Student: How can a nanobody grip a site where greasy side chains, an exposed tryptophan and charges of both signs lie side by side?

Tutor: That is the problem posed by this DUF5615 domain-containing protein from the Terrabacteria group. Covering nonpolar surface pays, but polar groups stripped of water need new partners. The structures and rankings we discuss all come from computation, not from measured affinities.

Student: The target sequence is MRLLLDAHFDPAVARTLRERGHDVMAAVDLGPEVYQASDAELLEFAAAESRALVTRNVRDFVLLHAEWLAQERSHAGIILVHTRTIPQGERGAEIRALERLLRKPPAVDLADSVIWLRP

The starting nanobody is QVQLQESGGGLVQAGGSLRLSCTVSGRTDDLFAMGWFRQAAGKGREFVAAMIWLDGITYHTDSVKGRFTISKDSAKNTMYLQMNSLKPEDTAVYYCAHGDILRLKYRDDRGINWGQGTQVTVSS

Numbering runs sequentially along each chain, without an antibody scheme, and substitutions always refer to the binder. What happens with p.Leu31Ile in CDR1 and p.Leu102Lys in CDR3?

Tutor: This mutant ranks far worse than the starting design. The binder's Leu31 rests against target His82, Thr85 and Trp116, and hydrogen-bonds to the backbone-facing region at Arg118 through a main-chain contact. Its Leu102 touches target Val114 and has a backbone hydrogen bond with target His65. No reliable pose emerges for the mutant, and either substitution could be responsible.

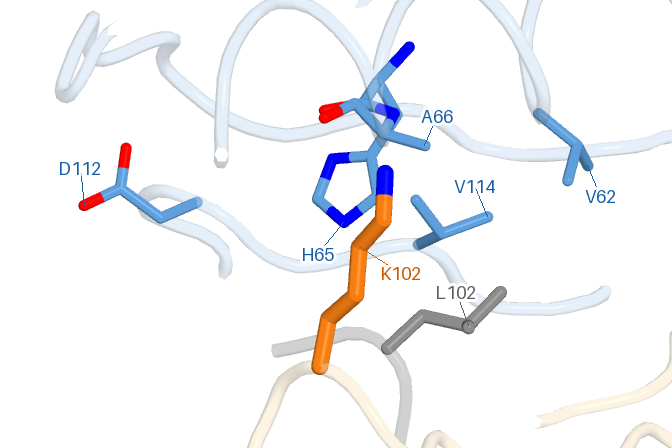
The p.Leu102Lys substitution near target His65 and Val114, with the old side chain gray, the new one orange and target residues blue. Only one of the repeated predictions is pictured each time, with dashes for its possible hydrogen bonds; the text counts only contacts that most of the models share.

Student: What about p.Asp108Ser in CDR3?

Tutor: Computed binding is essentially unchanged. The aspartate only grazes target Val108, and serine makes no lasting contact, so this position seems to contribute little. The starting design remains the current lead.

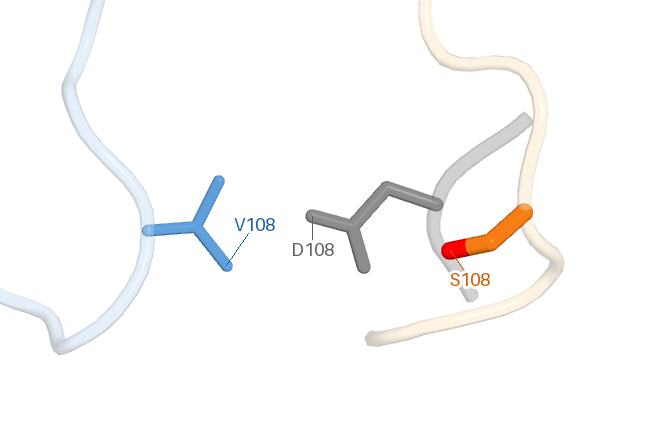
The p.Asp108Ser substitution beside target Val108.

Student: And p.Leu54Glu in CDR2 with p.Asp108Glu?

Tutor: The pair is predicted to bind much more weakly. The binder's Leu54 lies against target His82, and the mutant has no dependable pose. Since position 108 tolerates serine, I suspect the charge replacing leucine, though the two effects are not separated.

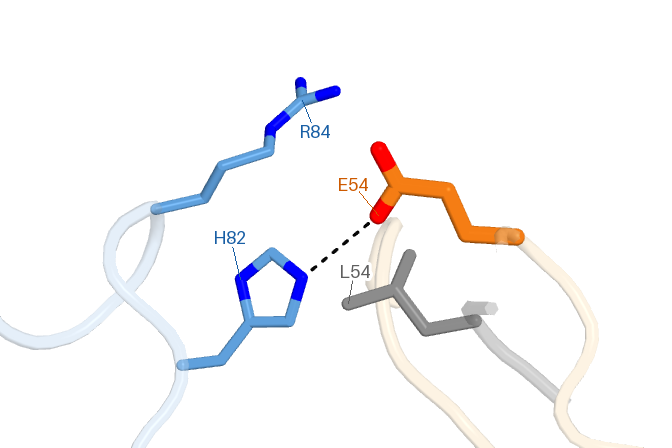
The p.Leu54Glu substitution near target His82 and Arg84.

Student: How does p.Ile52Ser in CDR2 fare?

Tutor: It is predicted to destabilize the complex greatly. The isoleucine nestles against target Val62 and Trp116, whereas the serine mutant cannot be placed with confidence. A small polar side chain probably leaves that nonpolar patch poorly covered.

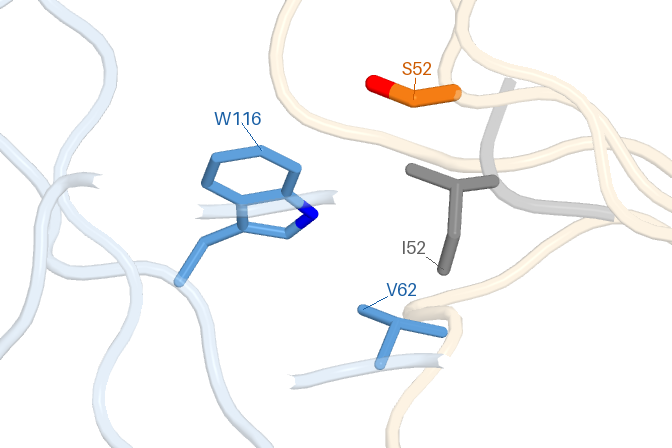
The p.Ile52Ser substitution near target Val62 and Trp116.

Student: What about p.Asp29Asn in CDR1 with p.Ile57Val in CDR2?

Tutor: Computed binding goes down. The binder's Asp29 forms a salt bridge with target Arg118, and its Ile57 leans on target Val58 and Arg59. Asparagine removes the charge and valine removes a carbon. Either loss could matter, and the mutant's pose is too uncertain to say which.

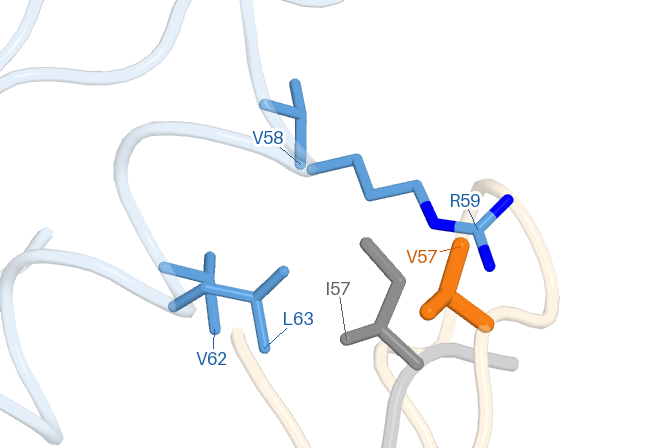
The p.Ile57Val substitution near target Val58, Arg59 and Val62.

Student: And p.Leu54His with p.Leu102Arg?

Tutor: That mutant ranks far worse. The leucines that meet target His82 and Val114 both become more polar, and no convincing pose results. Losing nonpolar contact is a plausible cause, but I cannot assign it to one position.

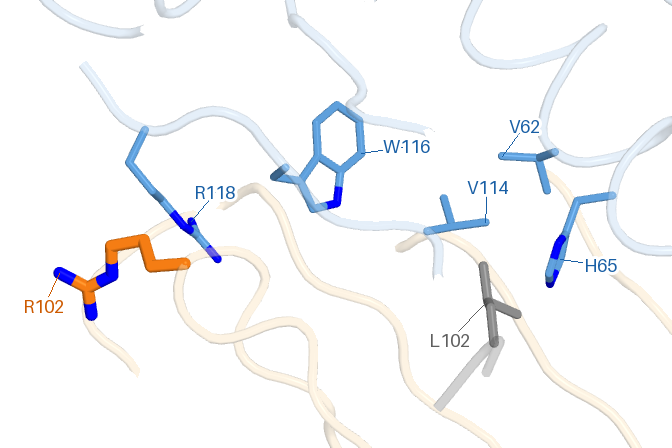
The p.Leu102Arg substitution near target His65, Val114 and Trp116.

Student: What does p.Ile101Phe in CDR3 do?

Tutor: It is predicted to bind more tightly and becomes the current lead. Isoleucine has no consistent contact, while the larger ring reaches target Val62, His65 and Val114. The binder's Asp100 also gains a salt bridge with target Arg118. These gains apparently outweigh two losses: binder Leu102 no longer touches target Val114, and binder Leu104 gives up its backbone hydrogen bond with target Asp112.

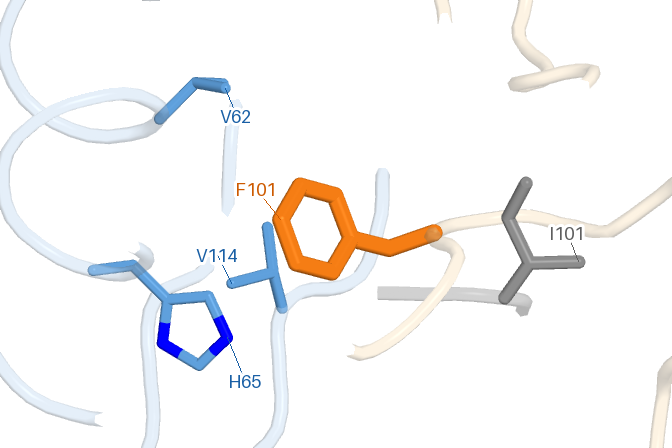
The p.Ile101Phe substitution near target Val62, His65 and Val114.

Student: What about p.Ile52Leu with p.Tyr59Leu, both in CDR2?

Tutor: Computed binding rises sharply, and both join Phe101 in the current lead. The binder's Leu52 keeps isoleucine's partners, target Val62 and Trp116. Its Leu59 touches target Val62 and Ala66, where tyrosine in the previous lead reaches only Val62. Binder Leu102 gains a backbone-to-backbone hydrogen bond with target Val114, although binder Phe101 loses its packing there and binder Leu31 leaves target His82 and Thr85. The leucines may fit the helix surface better, but neither earns the credit alone.

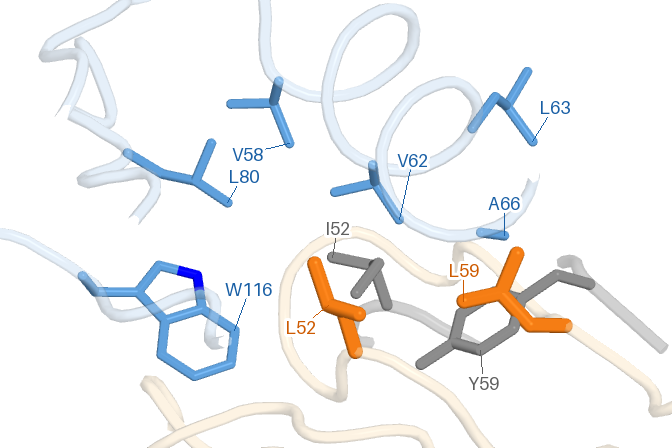
The p.Ile52Leu and p.Tyr59Leu substitutions near target Val62, Ala66 and Trp116.

Student: How does p.Asp29Trp compare?

Tutor: It ranks worse than the current lead. Tryptophan trades the salt bridge for packing against target Trp116 and Arg118. The binder's Leu31 loses both its packing and its backbone hydrogen bond with target Arg118. New contacts from binder Leu31 to target His82 and binder Leu54 to target Arg84 apparently fail to compensate.

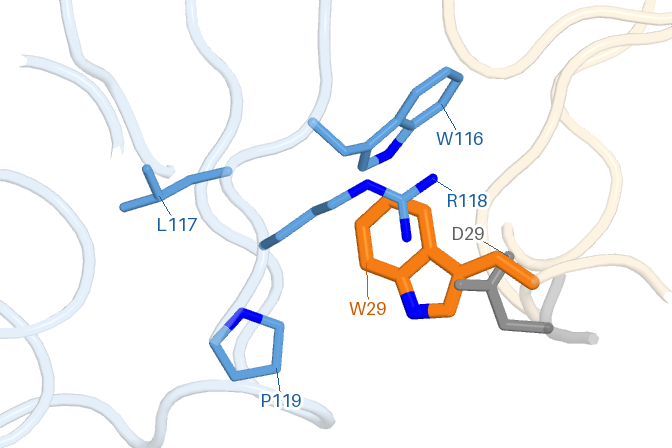
The p.Asp29Trp substitution near target Trp116 and Arg118.

Student: And p.Arg107Lys in CDR3?

Tutor: The ranking stays about level, so the current lead keeps arginine. Both side chains form a salt bridge with target Asp112 and a hydrogen bond to the backbone of target Ala111. Either long, positively charged residue seems able to do this job.

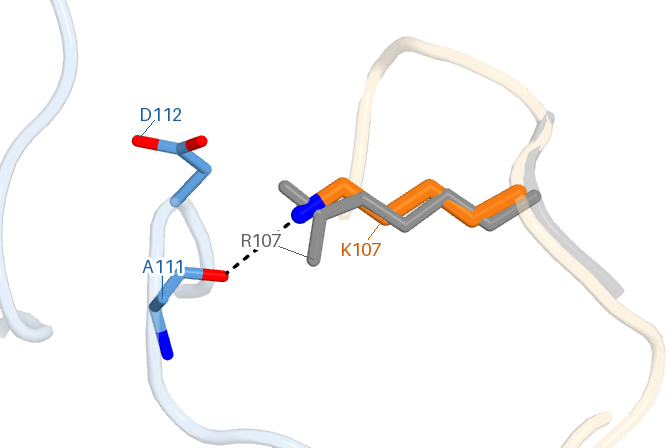
The p.Arg107Lys substitution near target Ala111 and Asp112.

Student: What about p.Leu31Ile with p.Asp109Gly in CDR3?

Tutor: Together they are predicted to destabilize the complex severely. The binder's Leu31 now lies against target Trp116 and Arg118, while its Asp109 has no regular partner. The mutant yields no trustworthy pose. Isoleucine branches closer to the backbone and may fit badly, as both mutants containing it at this position suggest, but glycine could also loosen CDR3.

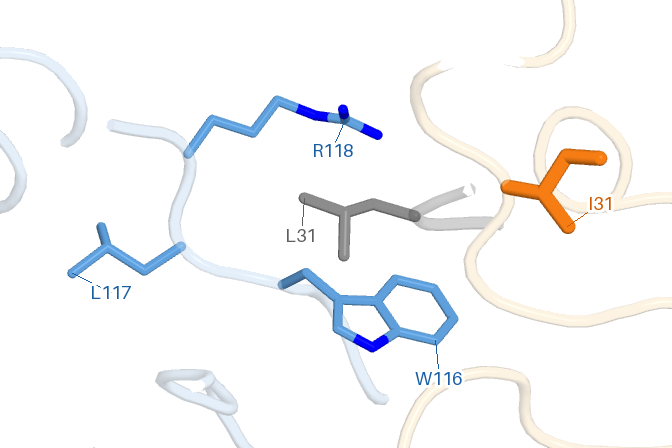
The p.Leu31Ile substitution near target Trp116 and Arg118.

Student: What happens with p.Leu104Ser in CDR3?

Tutor: Computed binding drops steeply. Leucine spans target His65, Ala66 and Leu69, while serine reaches only Leu69. Binder Leu52 also loses target Val62, though binder Asp55 gains packing against target Trp116. This stretch of helix seems to need a sizeable nonpolar partner.

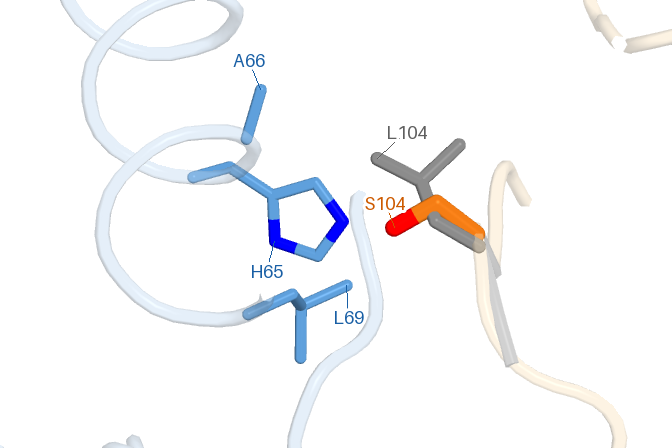
The p.Leu104Ser substitution near target His65, Ala66 and Leu69.

Student: And p.Leu31Asp?

Tutor: It is predicted to bind far more weakly. Leucine covers target Trp116 and Arg118, and with aspartate the pose becomes uncertain. An acid might seem a natural match for arginine, but this position apparently needs nonpolar bulk shaped like leucine.

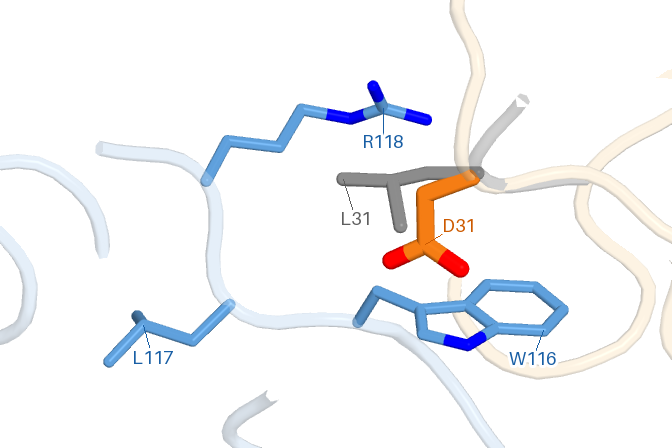
The p.Leu31Asp substitution near target Trp116 and Arg118.

Student: What about p.Asp29Ala?

Tutor: This mutant ranks much worse. Alanine makes no stable contact, the salt bridge with target Arg118 disappears, and the binder shifts. Its Leu31 loses hold of target Arg118, and its Leu59 leaves target Ala66. The aspartate probably anchors CDR1, and tryptophan's smaller penalty may reflect the packing it offers instead.

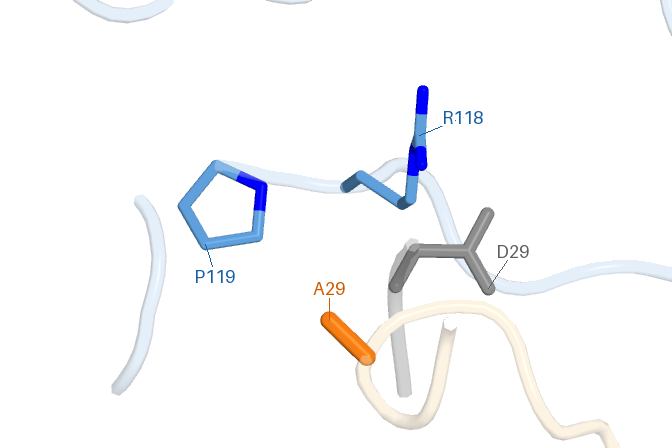
The p.Asp29Ala substitution near target Arg118 and Pro119.

Student: How about p.Phe101Tyr with p.Leu102Lys?

Tutor: Computed binding falls a long way. In the current lead, Phe101 only brushes target Val108 and the stretch from Ser113 to Trp116, while Leu102 both packs against target Val114 and pairs with its backbone. The mutant has no credible pose. All three mutants with a positive charge at binder position 102 fare badly, but each carries another substitution, so that explanation stays tentative.

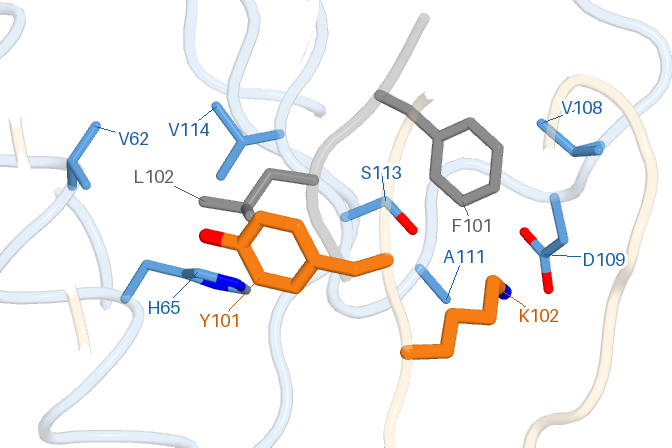
The p.Phe101Tyr and p.Leu102Lys substitutions near target His65, Ser113 and Val114.

Student: What does p.Asp55Ser in CDR2 do?

Tutor: It is predicted to destabilize the complex strongly. The aspartate touches target Val58 and hydrogen-bonds to target His82 and Trp116, and the serine mutant has no well-defined pose. Shorter and uncharged, serine probably cannot serve both rings as a carboxylate can.

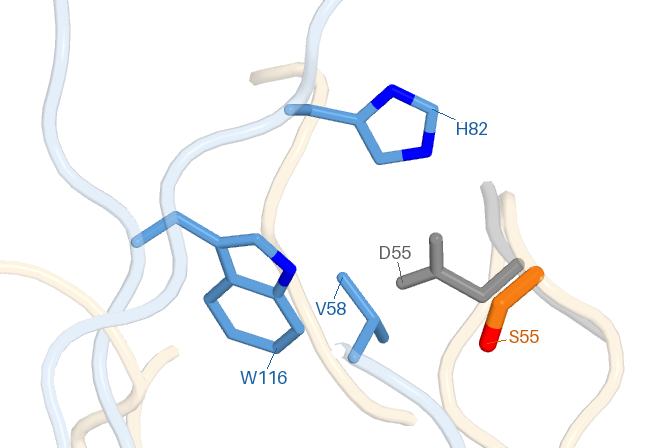
The p.Asp55Ser substitution near target Val58, His82 and Trp116.

Student: And p.Phe32Leu in CDR1 with p.Ile57Tyr?

Tutor: The pair ranks far worse. The binder's Phe32 just skims target Trp116, while its Ile57 fits against target Val58, Arg59 and Val62. Tyrosine might crowd that helix, or leucine might alter the shape of CDR1. Without a reliable pose, the cause stays open.

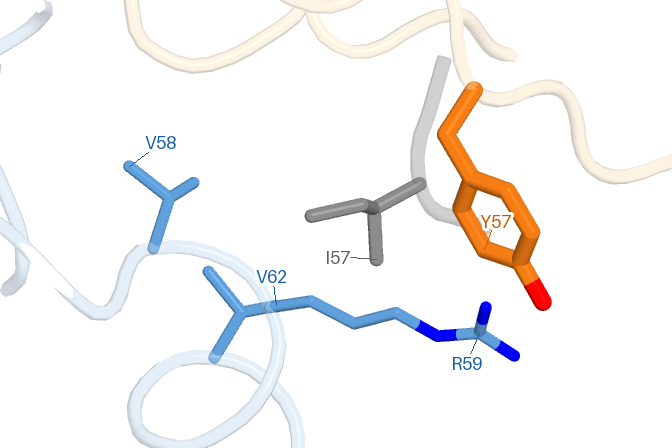
The p.Ile57Tyr substitution near target Val58, Arg59 and Val62.

Student: Which design comes out best overall?

Tutor: The one carrying p.Ile52Leu, p.Tyr59Leu and p.Ile101Phe. It ranks far better than the start, and its interface is predicted with confidence.

Its sequence is QVQLQESGGGLVQAGGSLRLSCTVSGRTDDLFAMGWFRQAAGKGREFVAAMLWLDGITLHTDSVKGRFTISKDSAKNTMYLQMNSLKPEDTAVYYCAHGDFLRLKYRDDRGINWGQGTQVTVSS

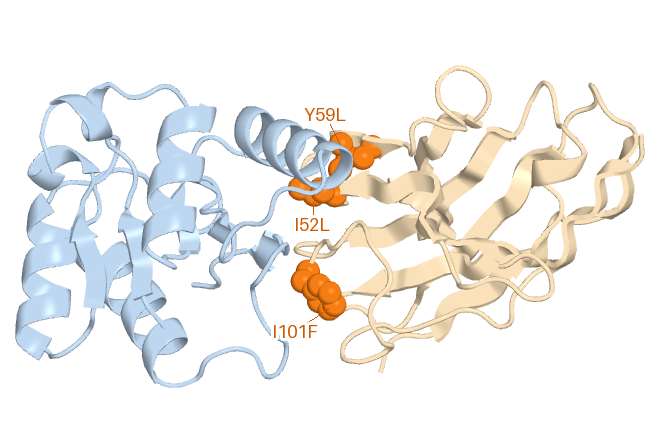
The final complex, with the target pale blue, the binder pale orange and the side chains that differ from the start as orange spheres.

Student: So what does this target want from a binder?

Tutor: The predictions favor aliphatic side chains over its nonpolar surface: binder Leu31 on target Trp116 and Arg118, Leu52 on target Val62 and Trp116, and Leu104 on target His65, Ala66 and Leu69. Binder Leu54, Ile57, Leu59 and Leu102 extend that cover, though the evidence for them comes only from paired substitutions. Phenylalanine is favored over isoleucine at binder position 101, although its light contacts in the final design do not explain much.

They also favor well-placed charges: binder Asp29 facing target Arg118, joined by binder Asp100; binder Asp55 bridging target His82 and Trp116; and arginine or lysine at binder position 107 facing target Asp112. Binder Arg103, never varied here, hydrogen-bonds to target Ser113 and the backbone of target Asp109. Binder position 108 tolerates serine.

The predictions argue against removing the acids at binder positions 29 and 55, shrinking 52 or 104 to serine, or putting an acid at 31. Less certainly, they disfavor isoleucine at 31 and polar or charged side chains at 54 and 102.